Mutating an antibody against an ArnR1-like winged helix-turn-helix protein

The surface covered by this antibody Fv consisted of short helical stretches and neighboring loops, with a cluster of arginines beside a largely hydrophobic patch. It belonged to an ArnR1-like winged helix-turn-helix domain-containing protein from unclassified Nitrososphaerota.

Target sequence: MLNNRRGKLEIFFDILNAISHESLENGVARPTRVHNRSKLSYDKMQSNLNELEKLHMISKSSLSITKKGRGFLADYNKIKDLQAKIERVYFSR

Starting antibody: VH: EVQLQESGPSLVKPSQTLSLTCSVTGDSVTSRSRNWIRKFPGNKLEYMGYISADGDTYYNPSLKSRISITRDTSKNQYYLQLNSVTTEDTATYYCARNYKEVAFAYWGQGTTLTVSS VL: DVLMTQTPLSLPVSLGDQASISCRSSQSLLYFSGIIFLEWYLQKPGQSPKLLIYKVSNRFSGVPDRFSGSGSGTDFTLKISRVEAEDLGVYYCFQDQLGSPTFGAGTKLELK

This is the structural model for those sequences.
């Protein structure tokens, strides 16, 4: 359950999104740029990359996102879209 | 053909703000990351920071809150601002663009800026 | 951050000599990724730096095959099999793998 400043799912989204953005821009994701976009300490970055590889959402050998990782991005964006819709629709007076 | 051209003052007084422009031709300033690099007297190179294609920025911690990198897509330019300069900021300043697996495939010609009273 | 130490700082040569320039990182560059983003640049007098080698050993387009790069971990080498006059200038290694992107201090290749 996501219950803090940046929960596990949001951290995964930020890392995967960073890899995706850098890969599209440059054809390859540079570790320094992925790290910079992710706003994590070095140790937390390493542990999250290891976990993402274990979940088959990235390949660390090339620092690339997999089909499963892109699926996660798509699903998380749907969550963000619904949240934005709720705020727009139900918070208006 | 992609070209980058630095412009700005050649002399700035200590404590002032250095402002430089990189004019981009041959592609959009938003197509790739845009970098600033400087070379000190004595040939030492320092990476200063970037603005990415989607507008995200990175600044070398050695420059901390003194540095700002911005862009203007309508003018196809990006900018370096460095606050509170000292004589140690005297350098040749380069703009540069990433290309695929290469950090700095395209460079401007460089502009030399002297910080002096 | 990663410190990149280049040796030698000055390398006097005769034309036709072999030249070898070392770049050593303060930390292994094998972290995060299987690709090592280690590049070599040459700045000739009066010119902007130009890329020679990317990802340790790949020659950039138009770079003569007398240039070769090698290494892994903490130790990287640029070799010039036969120095030509157009090769004179300052050589820099650059890492974009860990911490802040960092250049080595440079190696000036010059005639004896």
């Amino acid at each position: 359950m996501l219950n803090n400043r940046r929960g596990k799912l949001e951290i995964f989204f930020d890392i995967l999104n960073a890899i995706s953005h850098e890969s599209l821009e440059n054809g390859v994701a540079r570790p320094t740029r992925v790290h910079n976009r992710s706003k994590l300490s070095y140790d937390k970055m390493q542990s999250n990359l290891n976990e993402l590889e274990k979940l088959h959402m990235i390949s660390k050998s090339s620092l690339s996102i997999t089909k499963k990782g892109r699926g996660f991005l798509a699903d998380y964006n749907k969550i963000k879209d619904l949240q934005a819709k709720i705020e727009r629709v139900y918070f208006s007076r | 053909e992609v070209q980058l051209q630095e412009s700005g003052p050649s002399l700035v007084k200590p404590s002032q703000t250095l402002s430089l422009t990189c004019s981009v031709t041959g592609d959009s300033v938003t197509s790739r990351s845009r970098n600033w690099i400087r070379k000190f007297p004595g040939n030492k190179l320092e990476y200063m920071g970037y603005i990415s294609a989607d507008g995200d920025t990175y600044y070398n911690p050695s420059l901390k809150s003194r540095i700002s990198i911005t862009r203007d897509t309508s003018k196809n330019q990006y900018y370096l601002q460095l606050n509170s300069v000292t004589t140690e900021d005297t350098a040749t300043y380069y703009c540069a663009r990433n290309y695929k697996e290469v950090a700095f495939a395209y460079w401007g010609q460089g502009t030399t800026l002297t910080v002096s009273s | 951050d990663v410190l990149m130490t280049q040796t030698p700082l000055s390398l006097p040569v005769s034309l036709g000599d072999q030249a070898s320039i070392s770049c050593r990182s303060s930390q292994s560059l094998l972290y995060f990724s299987g690709i090592i983003f280690l590049e070599w640049y040459l700045q000739k007098p009066g010119q902007s730096p130009k890329l020679l080698i990317y990802k340790v050993s790949n020659r950039f387009s138009g770079v003569p095959d007398r240039f070769s790069g090698s290494g892994s971990g903490t130790d990287f080498t640029l070799k010039i099999s036969r120095v030509e006059a157009e090769d004179l200038g300052v050589y820099y290694c650059f890492q974009d793998q860990l911490g802040s992107p960092t250049f080595g201090a440079g190696t000036k290749l010059e005639l004896k």

All structures and binding outcomes here were computed, not measured. Antibody residues carry H: for the heavy chain or L: for the light chain and are numbered sequentially along each; target residues have no prefix. The starting antibody served as the current lead until a variant displaced it.

Round 1 changed L:serine 33 to threonine. The serine only grazed Pro31 and the loop from Lys60 to Leu63. The mutation was predicted to be tolerated, and the lead stood. Threonine packed against Pro31 and hydrogen-bonded to the backbone of Lys60 and Ser61, without evident benefit.

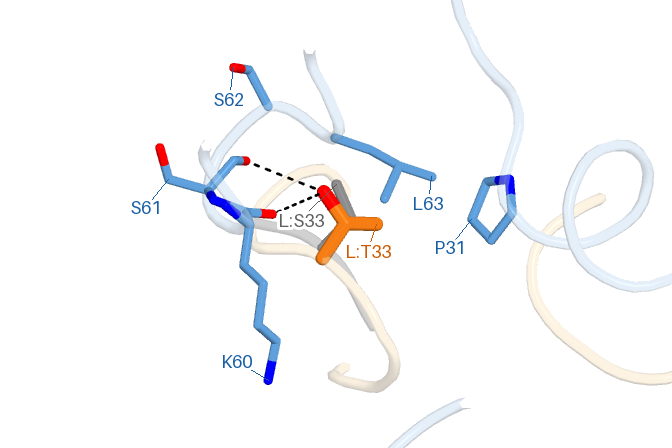
L:serine 33 to threonine near Pro31 and Lys60 to Leu63, with the old side chain gray, the new one orange and target residues blue. The close-ups each come from a single predicted structure, whose polar contacts are dashed; a bond that most other predictions lack is treated as absent in the text.

Round 2 changed H:lysine 100 to phenylalanine, at a position that brushed Asn26 and Val28. Computed binding held about level, and lysine stayed. The ring merely skimmed those residues and Gly27, suggesting a peripheral position.

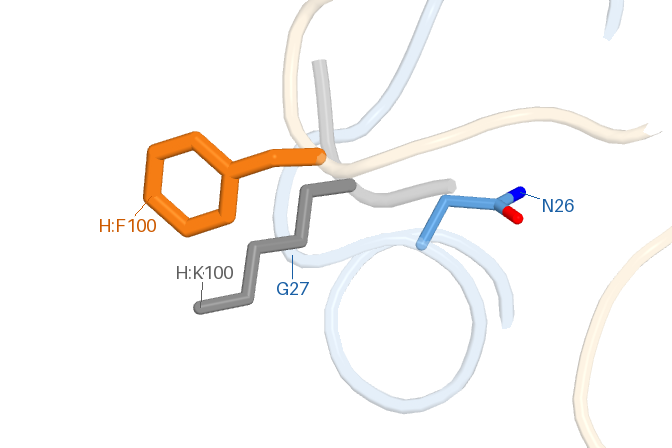
H:lysine 100 to phenylalanine beside Asn26 and Gly27.

Round 3 combined H:tyrosine 50 to lysine with H:aspartate 56 to glutamine. The tyrosine had rested against Arg33, while the aspartate scarcely reached Arg37. The pair came out far behind in the prediction and was dropped. Glutamine packed against Arg37, and lysine formed a salt bridge with Glu22 but sat near the likewise positive Arg33. Repulsion was a plausible cause, although neither mutation was tested alone.

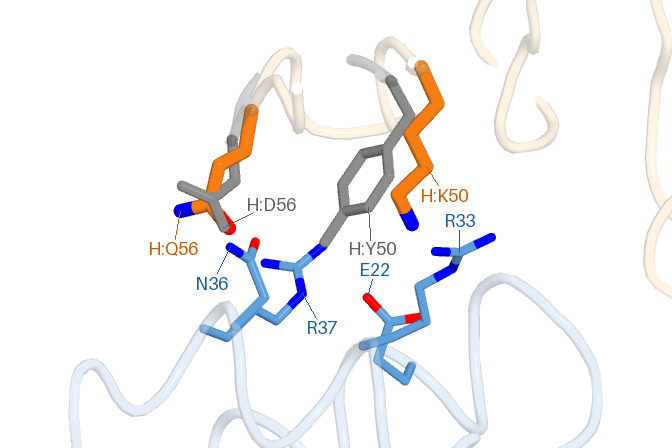
H:tyrosine 50 to lysine and H:aspartate 56 to glutamine among Glu22, Arg33, Asn36 and Arg37.

Round 4 changed H:tyrosine 50 to aspartate, again removing the ring beside Arg33. Predicted binding hardly moved, so tyrosine remained. Aspartate made a salt bridge with Arg33, while H:Ser33 lost its hydrogen bond to that arginine, perhaps an even trade.

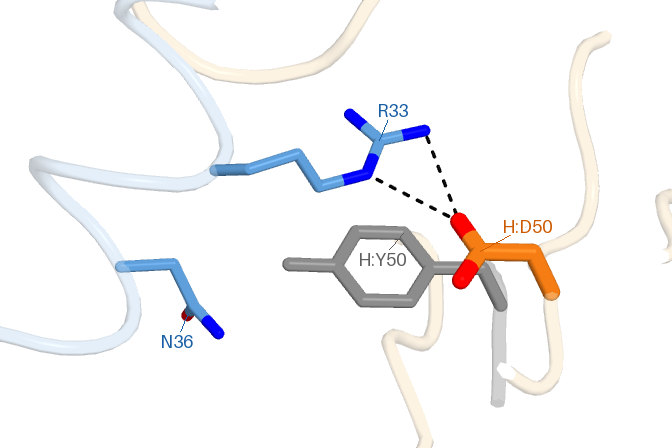
H:tyrosine 50 to aspartate beside Arg33 and Asn36.

Round 5 changed L:phenylalanine 32 to leucine in the light chain's first binding loop. The ring had contacted Pro31, His35, Tyr42, Met45, Gln46 and Leu49. Computed binding went up, and this variant became the current lead. Leucine retained Pro31, Met45, Gln46 and Leu49 but gave up His35 and Tyr42. A smaller hydrophobic side chain may have fitted the patch more comfortably despite covering less of it.

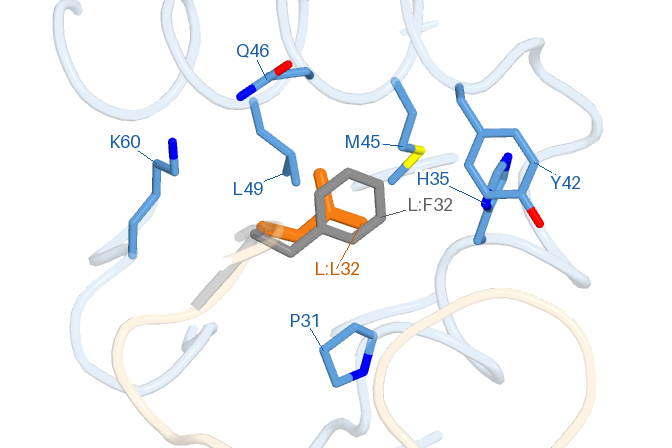
L:phenylalanine 32 to leucine among Pro31, His35, Tyr42, Met45, Gln46 and Leu49.

Round 6 changed L:glycine 99 to leucine, where glycine had lightly touched Thr32. The variant drew roughly even in the prediction and was not kept. Leucine reached Tyr42, but the backbone hydrogen bond between H:Ser33 and Glu25 disappeared, possibly offsetting the gain.

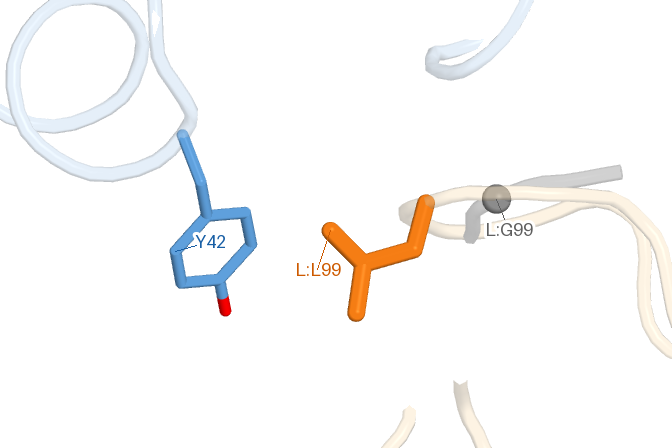
L:glycine 99 to leucine beside Tyr42.

Round 7 paired L:serine 33 to aspartate with L:aspartate 96 to serine. The former position skirted Pro31 and the Lys60 loop; the latter held a salt bridge with Arg30 and a hydrogen bond to Thr32. Computed binding went down sharply, and both were discarded. L:Ser96 hydrogen-bonded to Arg30 and Thr32 but offered no charge, L:Asp33 lay near the negative Glu53, and L:Leu32 left Met45 and Gln46. The lost salt bridge, the new repulsion or the altered packing could have been responsible.

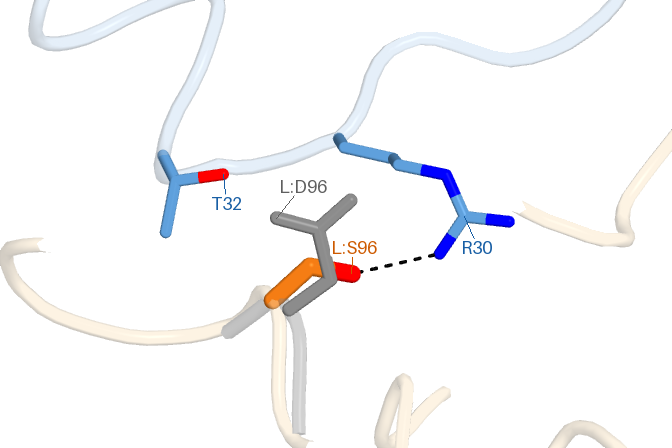
L:aspartate 96 to serine beside Arg30 and Thr32.

Round 8 changed L:phenylalanine 37 to tryptophan, enlarging a ring that lay against Val28, Arg30 and Pro31. This was predicted to weaken binding, so phenylalanine stayed. Tryptophan touched the same residues, and the contacts therefore did not explain the decline.

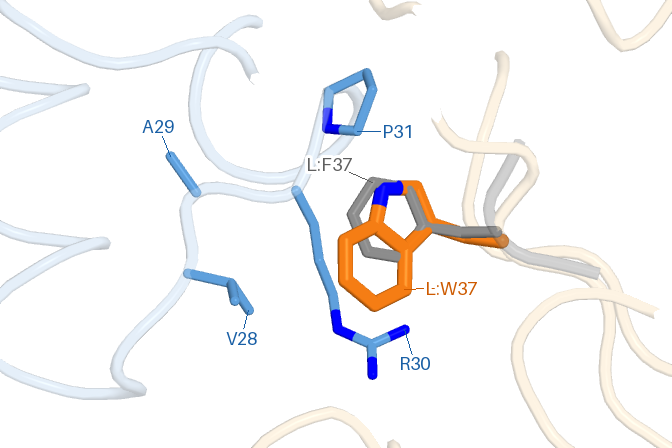
L:phenylalanine 37 to tryptophan along Val28 to Pro31.

Round 9 combined L:phenylalanine 37 to leucine with L:glutamine 97 to leucine. The ring had covered Val28, Arg30 and Pro31, whereas the glutamine just brushed Pro31 and Thr32. The combination was predicted to be severely damaging and was set aside. Both leucines packed against Pro31, but position 37 lost Val28 and Arg30, L:Leu32 lost Pro31 and Met45, and L:Gly34 lost its backbone bond to Lys60. The pair probably unsettled the first light-chain loop.

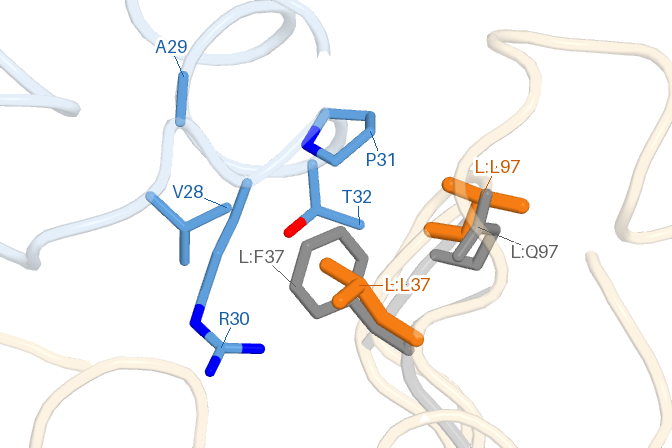
L:phenylalanine 37 to leucine and L:glutamine 97 to leucine along Val28 to Thr32.

Round 10 changed H:tyrosine 50 to leucine, revisiting the contact with Arg33. Computed binding was essentially unchanged, as was the lead. Leucine still packed against Arg33, though H:Ser33 and H:Asn35 lost hydrogen bonds to it. An aromatic ring seemed dispensable here.

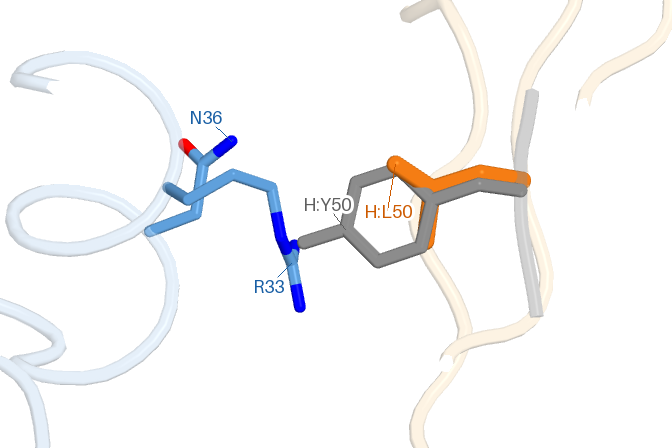
H:tyrosine 50 to leucine beside Arg33 and Asn36.

Round 11 changed L:glutamine 97 to isoleucine, replacing a residue in faint contact with Pro31 and Thr32. It came out behind in the prediction and was dropped. Isoleucine packed against Pro31, while neighboring L:Leu98 lost Tyr42. As in round 9, a hydrophobic side chain here may have displaced useful packing nearby.

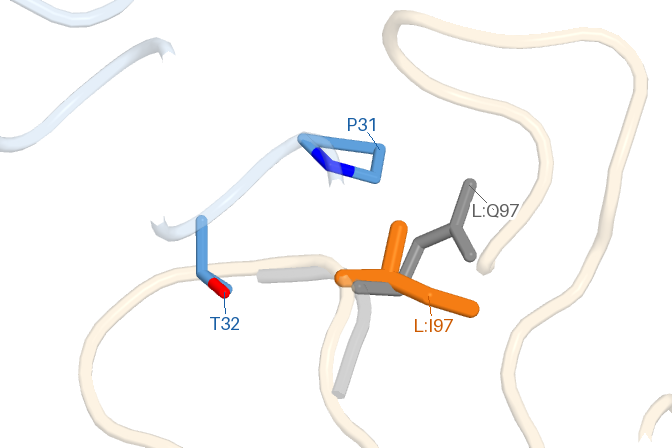
L:glutamine 97 to isoleucine beside Pro31 and Thr32.

Round 12 paired L:serine 33 to glutamate with L:glycine 34 to isoleucine. The serine grazed Pro31 and the Lys60 loop, and the glycine bonded backbone to backbone with Lys60 and Ser61. Computed binding went down, and neither was retained. Glutamate formed a salt bridge with Lys60 and isoleucine met Pro31 and Leu63, but the backbone bonds vanished and L:Leu32 lost Pro31 and Met45. The loop may have needed glycine's compactness, though the mutations were not separated.

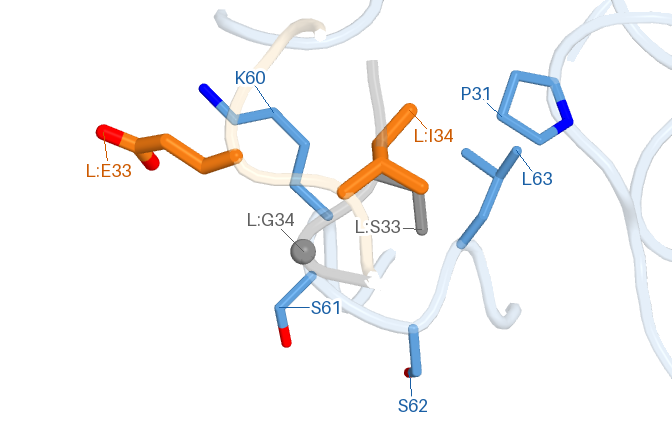
L:serine 33 to glutamate and L:glycine 34 to isoleucine near Pro31 and Lys60 to Leu63.

Round 13 changed H:serine 33 to tyrosine. The serine had hydrogen-bonded to Glu25 and Arg33. The larger residue was predicted to be tolerated but was not adopted. It packed against Glu22 and Arg33 and hydrogen-bonded to Glu22 and Arg37, while L:Asp96 gained a salt bridge with Arg33. Hydrogen bonds lost by H:Asn35, H:Ser52 and H:Ala53 may have balanced these gains.

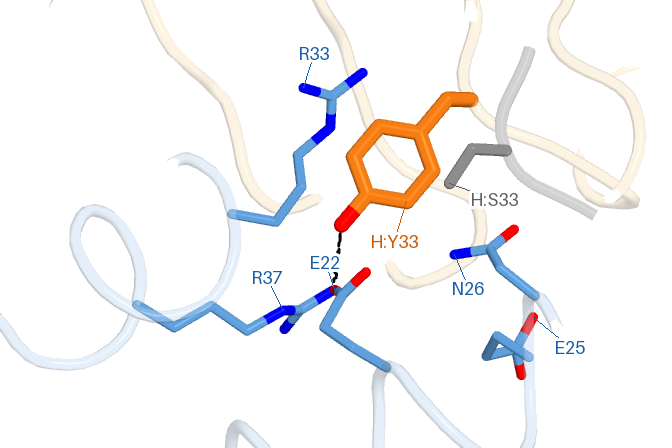
H:serine 33 to tyrosine among Glu22, Glu25, Asn26, Arg33 and Arg37.

Round 14 combined H:alanine 103 to glycine with L:leucine 98 to isoleucine. The alanine scarcely met Arg30, and the leucine rested against Tyr42. Together they were predicted to be advantageous, and both entered the current lead. Glycine remained marginal to Arg30, isoleucine only skimmed Thr32 and Tyr42, and L:Asp96 gained packing against Thr32. The loops may have settled differently, but the contacts explained little, and neither mutation could be credited alone.

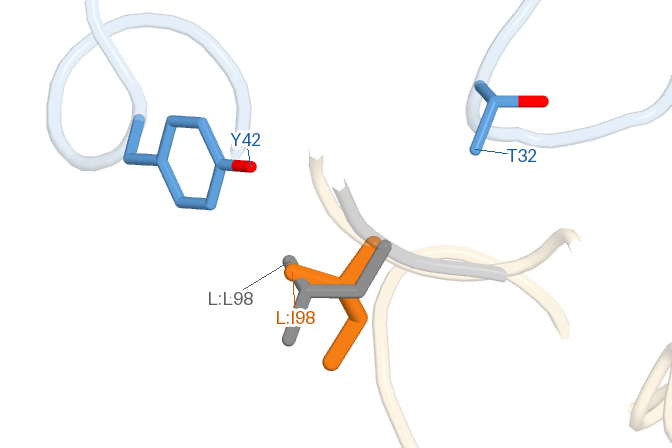
L:leucine 98 to isoleucine near Thr32 and Tyr42.

Round 15 repeated L:glycine 99 to leucine on this lead, where glycine still only brushed Thr32. The mutation was predicted to strengthen binding and was kept. Leucine now packed against Thr32, His35 and Asn36, and H:Asp56 and the H:Thr57 backbone gained hydrogen bonds to Asn36, although H:Ser33 lost one to Glu25. Since the same mutation had been neutral in round 6, the intervening pair probably let leucine reach a more useful site.

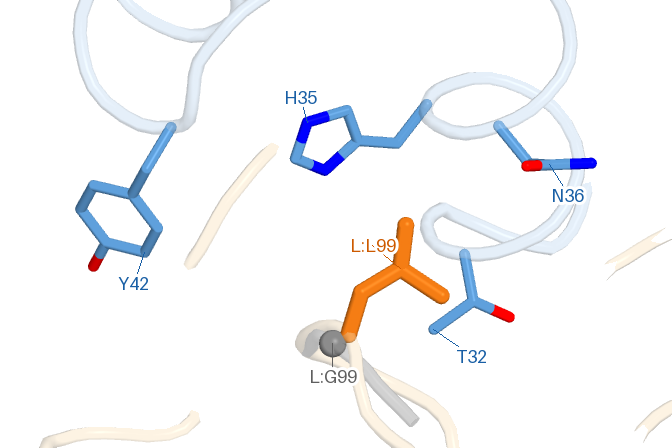
L:glycine 99 to leucine among Thr32, His35, Asn36 and Tyr42.

That variant was the best overall and came out far ahead of the start in the prediction, with a confidently modelled interface. It carried L:Leu32, L:Ile98, L:Leu99 and H:Gly103.

Final antibody: VH: EVQLQESGPSLVKPSQTLSLTCSVTGDSVTSRSRNWIRKFPGNKLEYMGYISADGDTYYNPSLKSRISITRDTSKNQYYLQLNSVTTEDTATYYCARNYKEVGFAYWGQGTTLTVSS VL: DVLMTQTPLSLPVSLGDQASISCRSSQSLLYLSGIIFLEWYLQKPGQSPKLLIYKVSNRFSGVPDRFSGSGSGTDFTLKISRVEAEDLGVYYCFQDQILSPTFGAGTKLELK

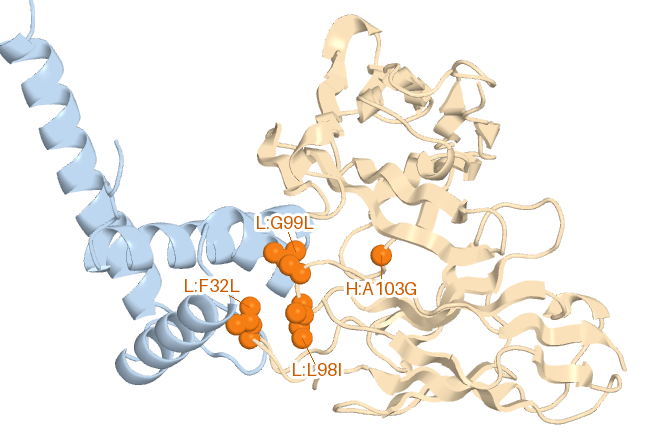
The final complex, with the target pale blue, the antibody pale orange and side chains differing from the start as orange spheres.

Against this target, the predictions favored hydrophobic side chains of suitable size: L:Leu32 on the patch of Pro31, Met45 and Leu49, L:Phe37 across Val28, Arg30 and Pro31, and L:Leu99 against Thr32, His35 and Asn36 once L:Ile98 and H:Gly103 were present. The favored designs also kept acidic L:Glu39 and L:Asp96 on Arg30, H:Asp54 on Arg37, and backbone pairing from L:Gly34 and L:Ile35 to the Lys60 loop. Heavy-chain positions 33, 50 and 100 allowed some variety.

The predictions disfavored L:Trp37 and L:Ile97 individually. On the weaker evidence of paired mutations, they also argued against positive charge beside Arg33, acidic replacements for L:Ser33, bulk in place of L:Gly34, and removing either the L:Phe37 ring or the L:Asp96 charge.